Side-chain swaps in a minibinder against bacterial tRNA-specific adenosine deaminase

The target was bacterial tRNA-specific adenosine deaminase.

Target sequence: MIPSTPDADAERFMAVALEEARQAAQRGEVPVGAVIVRHGEIIARAGNRKEEHRDPTAHAEVLAIREAAAACANWRLEDVELYVTLEPCVMCCGAIIAARIPRVYYACSDEKYGGISLFAMTADQRLNHQVDARRGLLEQRCRQLLEAFFSTRRAEHHPLPYIHTGP

Starting binder, the first template: GERERERRIRRQLNELLDILEKLDIETLERMSQNPEGSEEYERLREIRREIVENISLALQLMMEIAENAEEIIEEIRRAIRRVIRRLFQ

Modelled complex:
Amino acid sequence: MIPSTPDADAERFMAVALEEARQAAQRGEVPVGAVIVRHGEIIARAGNRKEEHRDPTAHAEVLAIREAAAACANWRLEDVELYVTLEPCVMCCGAIIAARIPRVYYACSDEKYGGISLFAMTADQRLNHQVDARRGLLEQRCRQLLEAFFSTRRAEHHPLPYIHTGP
Amino acid sequence: GERERERRIRRQLNELLDILEKLDIETLERMSQNPEGSEEYERLREIRREIVENISLALQLMMEIAENAEEIIEEIRRAIRRVIRRLFQ
């Protein structure tokens, strides 16, 4: 059966990524979610787990890439699409390029830390792979989730105490 | 206290969001199985509009924790029941 609307499939995949993002928020993580799709099927999904894993690289994109590579038994992910709720940072752009992922959809720009906004990493011809990056899918929902998360965290958090490290 | 009340309200909103998100994903899956512009596609799109509106309302409420949170939560529950009836009748 030929799909009648690619937009509904793309929105569905991003909606699943947003579900992962909201679950990350419930765990106290920055609410970013990612989904990797191969031939119309979700083969990996993850939310941010930096705090849980005590791992600065445990971003949704990296975790999803690892899961997808395991599922395909291949580090080259040349026939997949990545859906991520927030523009990938510099590190995650590097991971996407390393995995040879040909297309990424992201919902919201990240002007402050995004590797595409800051450095156009997905289109940089000096790199050994270029990525078709598409912005805006379910952007308003992503923005609302982020606003809800950071508003709540501001109300609950005090600045970390100043920590002295002695000689 | 007020902090405990806020946590309870957020828990309720997250439960509703769990349901709404699953309904949205189901609706999108059914839409993708129908030609754009078909009668079934348009019926599903209208159902989806209600789901998305209530997701947005729940997220906005999580940000603000309004005094009328319980009334809005009940409104969302009613919308969920309407959507389920229209999707699965």

All structures and binding outcomes here were predicted by modeling, not measured.

Mutant 1 changed binder Arg10 to Gln, Asp24 to Ile and Leu59 to Thr, a large predicted loss for binding. In the template, Asp24 formed a salt bridge with target Arg141, Leu59 rested against target Gln144, and Arg10 grazed target Thr152. The mutant could not be placed reliably on the target. Losing a charge pair and shrinking a nonpolar contact may both have mattered. The template was kept.

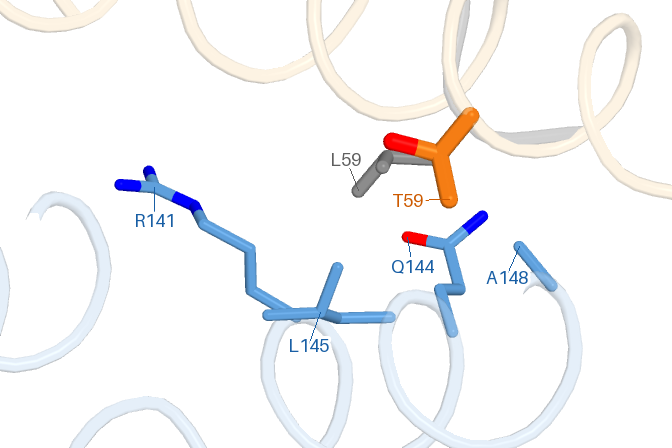
Leu59 to Thr on the template's pose, with the old side chain gray, the new one orange, and target Arg141, Gln144, Leu145 and Ala148 blue. Here and below, any dashes link polar atoms that lie close in one sampled model; the text follows the consensus of the predictions, so the two can differ.

With Asn14 to Glu and Met63 to Asp, mutant 2 was expected to bind far more poorly. Binder Asn14 had hydrogen-bonded to target Arg22 and leaned on target Gln26, while Met63 lay against target Glu147 and Ala148. No dependable pose emerged. A short acid replacing methionine beside Glu147 could have traded packing for repulsion, though neither swap was tested alone.

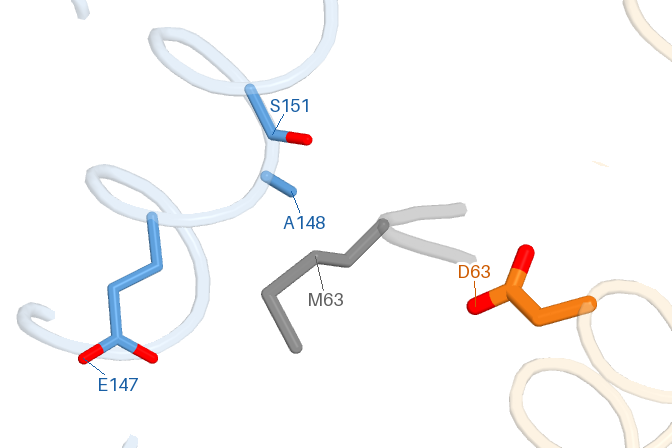
Met63 to Asp on the template's pose, with target Glu147, Ala148 and Ser151.

Mutant 3, Leu16 to Ala with Leu59 to Ile, was annotated as affinity-enhancing in the prediction. Binder position 16 made no lasting target contact with either side chain, and Ile59 met target Gln144 as leucine had. The contacts therefore did not explain the gain or assign it to one swap. Both were carried into the new template.

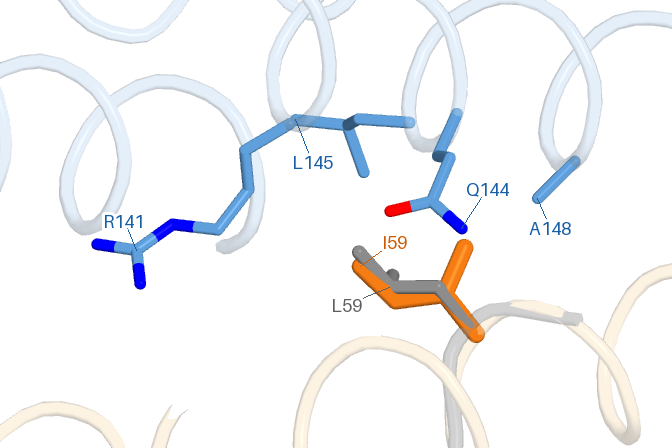
Leu59 to Ile, with target Arg141, Gln144, Leu145 and Ala148.

In mutant 4, the computed effect of Glu29 to Lys on binding was strongly detrimental. Binder Glu29 had lain against target Arg12, and the mutant had no trustworthy pose. A positive charge near that arginine may have been unwelcome in this particular template, but the original contact was packing rather than a salt bridge, so the cause remained uncertain. The swap was dropped.

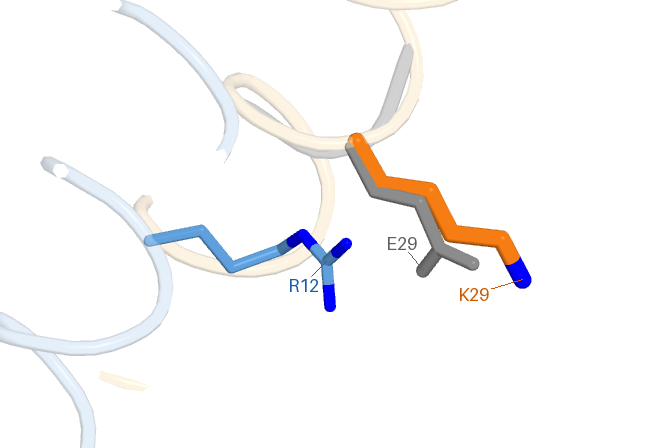
Glu29 to Lys on the template's pose, with target Arg12.

Leu17 to Glu with Glu29 to Asp, mutant 5, was a large loss for modeled binding. Binder Leu17 had packed against target Arg22, and Glu29 against target Arg12. The mutant's placement was uncertain, even though both new side chains could in principle pair with arginine. Arginine also has a hydrocarbon stem, which these acids may have covered less well.

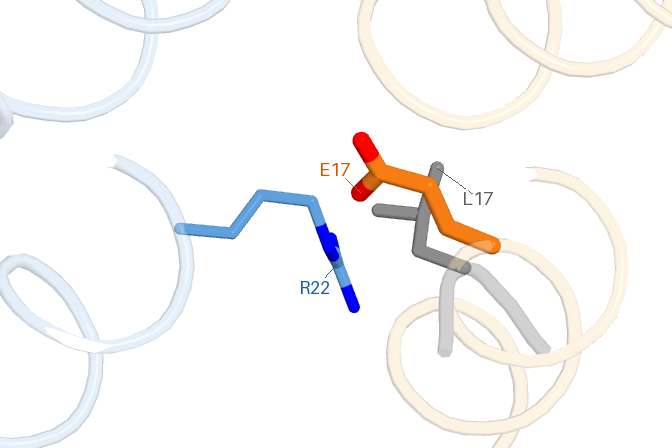
Leu17 to Glu, with target Arg22.

With binder Lys22 to Arg, mutant 6 was predicted to bind better. The lysine had formed a salt bridge with target Glu19, whereas the arginine only brushed it, and the binder shifted on the target. The reduced local contact did not explain the gain, which may have come from the shift. This mutant became the template.

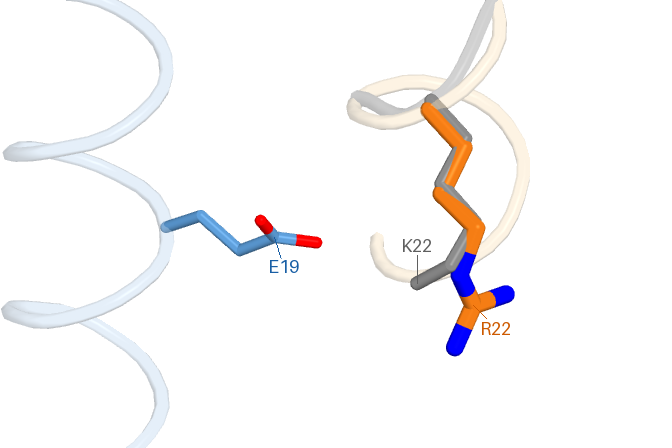
Binder Lys22 to Arg, with target Glu19.

Mutant 7 combined Glu29 to Asp, Arg48 to Lys and Val52 to Glu, and its computed annotation was strongly affinity-reducing. Binder Asp29 stayed against target Arg12 and added a salt bridge to it. Lys48 kept the bridge to target Glu11 without arginine's closeness to target Arg141. However, where Val52 had grazed Arg141, Glu52 brought a negative charge near Glu11. That repulsion may have outweighed the apparent improvements, although no swap was isolated. The template stood.

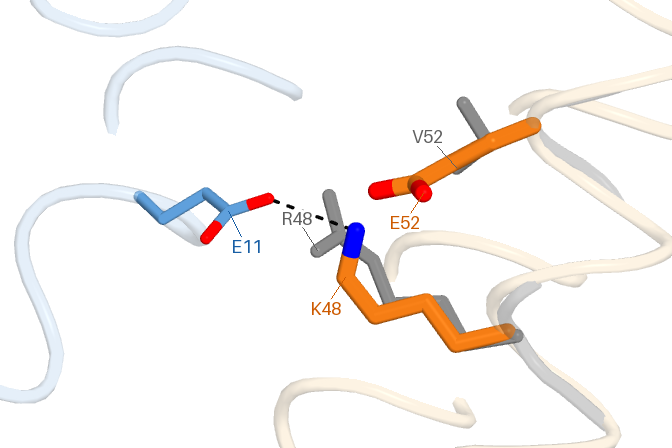
Arg48 to Lys and Val52 to Glu, with the template laid onto the new pose beside target Glu11.

In mutant 8, the predicted effect of Asp18 to Thr, Glu21 to Asp and Arg48 to Lys was severely detrimental. Binder Asp18 and Glu21 had both formed salt bridges with target Arg22, and Arg48 with target Glu11. Glu21 had also packed against target Glu19 and Arg22, despite sharing the former's charge. No reliable pose was found. Aspartate, one carbon shorter, may have lacked the reach for this double role, but the other swaps could have contributed.

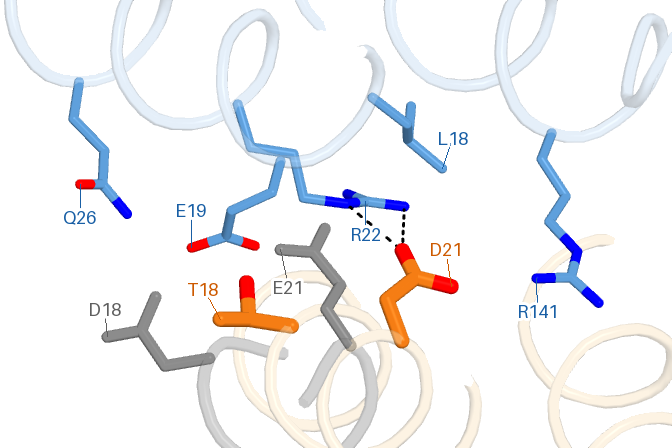
Glu21 to Asp and Asp18 to Thr, with target Leu18, Glu19, Arg22, Gln26 and Arg141.

Asp24 to Glu, mutant 9, was a predicted gain for binding. Both acids formed a salt bridge with target Arg141, and elsewhere binder Leu28 lost its contact with target Ala8. The longer, more flexible glutamate plausibly met the arginine with better geometry. As the only swap, it accounted for the gain, and it entered the template.

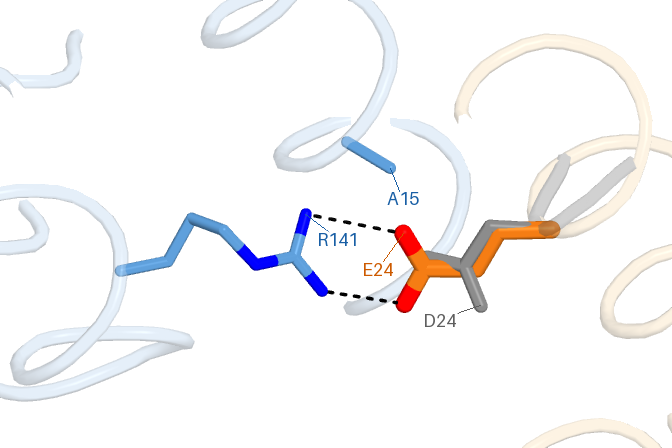
Asp24 to Glu, with target Ala15 and Arg141.

With Leu17 to Ile, Asp18 to Asn and Ile55 to Gln, mutant 10 was expected to bind much more poorly. Binder Ile17 still lay against target Arg22, but Asn18 gave up the salt bridge to it, and binder Asn14 lost its hold on target Arg22 and Gln26. On the binder's second helix, polar Gln55 scarcely reached target Arg141, which isoleucine had packed against. Loosening the fit around both arginines at once was a plausible cause.

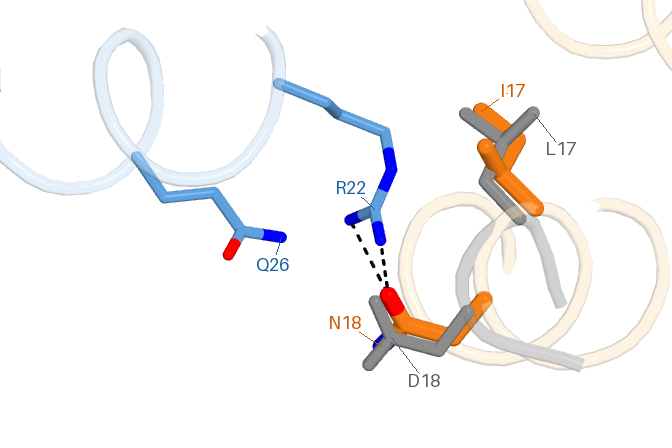
Asp18 to Asn and Leu17 to Ile, with target Arg22 and Gln26.

Mutant 11 changed binder Arg22 to Lys, Glu29 to Lys and Ile59 to Leu, and the prediction marked it affinity-enhancing. Lys22 regained the salt bridge to target Glu19, while Lys29 and Leu59 maintained packing against target Arg12 and Gln144, respectively. Binder Ser56 added a backbone hydrogen bond with Gln144, and Met62 came to rest on target Ala148, suggesting a better-seated second helix. Lys29, so costly alone in mutant 4, was thus acceptable in this setting. No single swap could be credited, and all three went into the template.

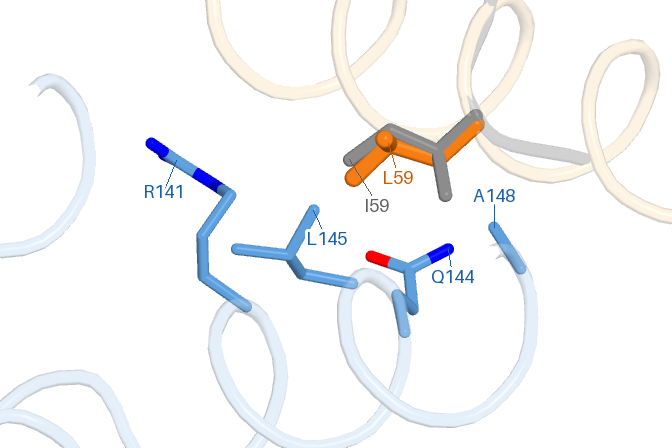
Ile59 to Leu, with target Arg141, Gln144, Leu145 and Ala148.

In mutant 12, the modeled effect of binder Lys22 to Arg on binding was neutral. The salt bridge to target Glu19 again dwindled to a glancing contact. The same swap had helped in mutant 6, where the pose shifted, so its value appeared to depend on the rest of the binder. The template kept lysine.

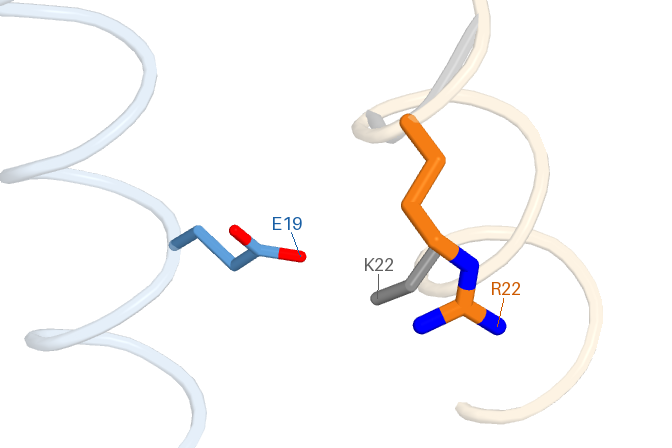
Binder Lys22 to Arg, with the template laid onto the new pose beside target Glu19.

Mutant 13, with Ser32 to Val, Val52 to Glu and Met63 to Leu, was a loss for predicted binding. Binder Val32 packed against target Ala8 and Asp9 but lacked serine's hydrogen bond to Asp9. Glu52 only skimmed target Arg141, as valine had. Leu63 still met target Glu147 and Ala148 but fell short of Ser151, which methionine reached in this template. The missing hydroxyl or the shorter reach could have been responsible.

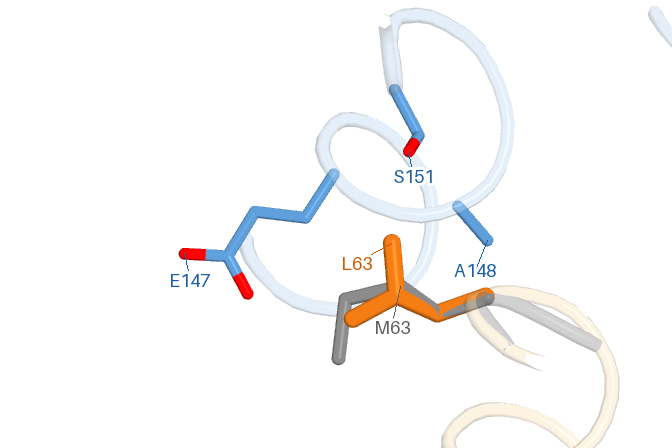
Met63 to Leu, with the template laid onto the new pose beside target Glu147, Ala148 and Ser151.

With Asp18 to Pro, mutant 14 was expected to bind comparably to the template. Proline replaced the salt bridge to target Arg22 with packing. Binder Asn14 moved its hydrogen bond from that arginine to target Gln26, against which it no longer packed. Proline usually strains a helix, but the new contacts may have offset any cost. The swap was not adopted.

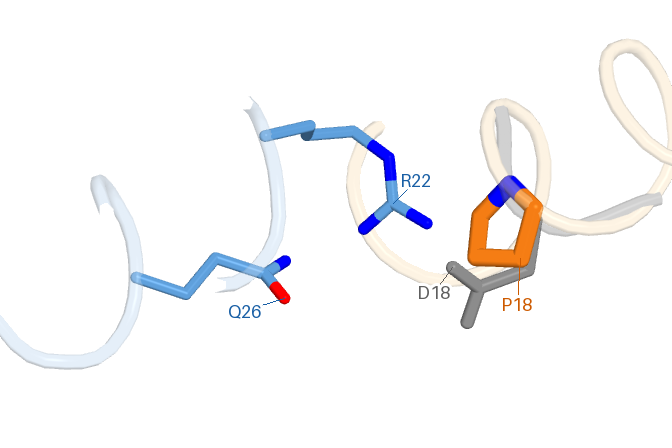
Asp18 to Pro, with target Arg22 and Gln26.

For mutant 15, Leu28 to Glu, Arg48 to Lys and Ile55 to Val, the computed annotation was sharply affinity-reducing. Binder Leu28 had lain across target Glu11 and Arg12, Arg48 had paired with Glu11, and Ile55 had rested on target Arg141. The mutant found no convincing placement. An acid beside Glu11 and a smaller side chain over Arg141 were both plausible liabilities.

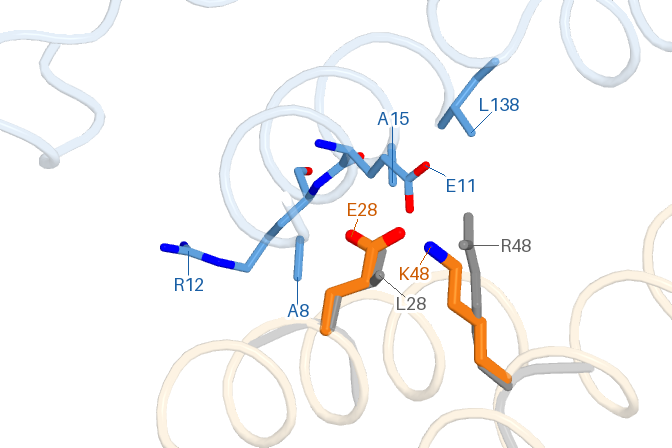
Leu28 to Glu and Arg48 to Lys on the template's pose, with target Ala8, Glu11, Arg12, Ala15 and Leu138.

In mutant 16, the effect of Asp18 to Glu on predicted binding was neutral. Despite its charge, Glu18 made only marginal contact with target Arg22. Binder Ser56 lost its backbone hydrogen bond with target Gln144, while Ala66 gained contact with target Pro161. As with proline, the salt bridge from position 18 seemed dispensable. Aspartate stayed.

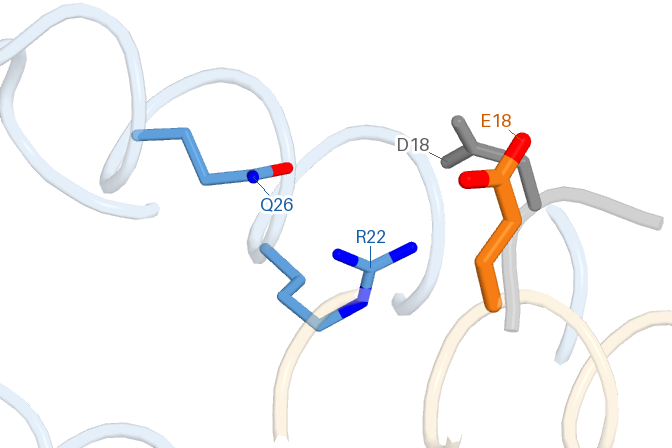
Asp18 to Glu, with target Arg22 and Gln26.

Leu28 to Ile, mutant 17, was a computed loss for binding. Isoleucine stayed against target Arg12 but met target Ala8 instead of Glu11, and binder Ser56 lost its backbone hydrogen bond with target Gln144. Since the two side chains are equally large and nonpolar, the position of the branch probably mattered. The template kept leucine.

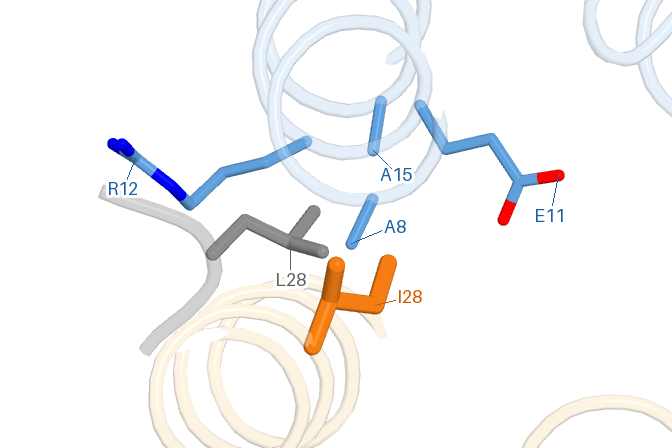
Leu28 to Ile, with target Ala8, Glu11, Arg12 and Ala15.

The best design was mutant 11, which had a confidently modeled interface and was predicted to bind far better than the start. Its net swaps were Leu16 to Ala, Asp24 to Glu and Glu29 to Lys.

Final sequence: GERERERRIRRQLNEALDILEKLEIETLKRMSQNPEGSEEYERLREIRREIVENISLALQLMMEIAENAEEIIEEIRRAIRRVIRRLFQ

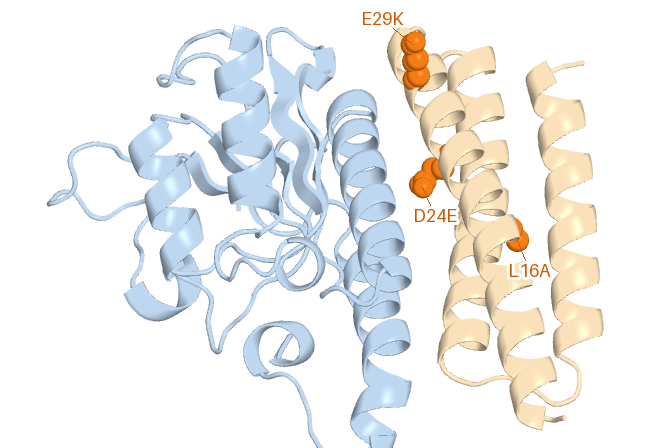
The final complex, with the target pale blue, the binder pale orange, and side chains that differ from the start as orange spheres.

Overall, the predictions favored a binder that met the target's arginines with both charge and nonpolar packing. Target Arg141 took an acid at binder position 24, preferably glutamate, alongside Ile55. Target Arg22 took binder Leu17 and Glu21, with a hydrogen bond from Asn14. Target Arg12 was covered by binder Ile25 and Leu28, where leucine outperformed isoleucine. The favored interface also paired binder Ser32 with target Asp9, Arg48 with target Glu11, Ser56 and Leu59 with target Gln144, and Met62 and Met63 with the surface around target Ala148. Binder position 18 tolerated proline or glutamate, while the preferences at 22 and 29 depended on context.

The predictions disfavored designs with acids at nonpolar binder positions 17, 28, 52 or 63, shorter side chains at 21 or 48, or a smaller or polar residue at 55. Those swaps all came in combinations, so their individual costs remained inferences.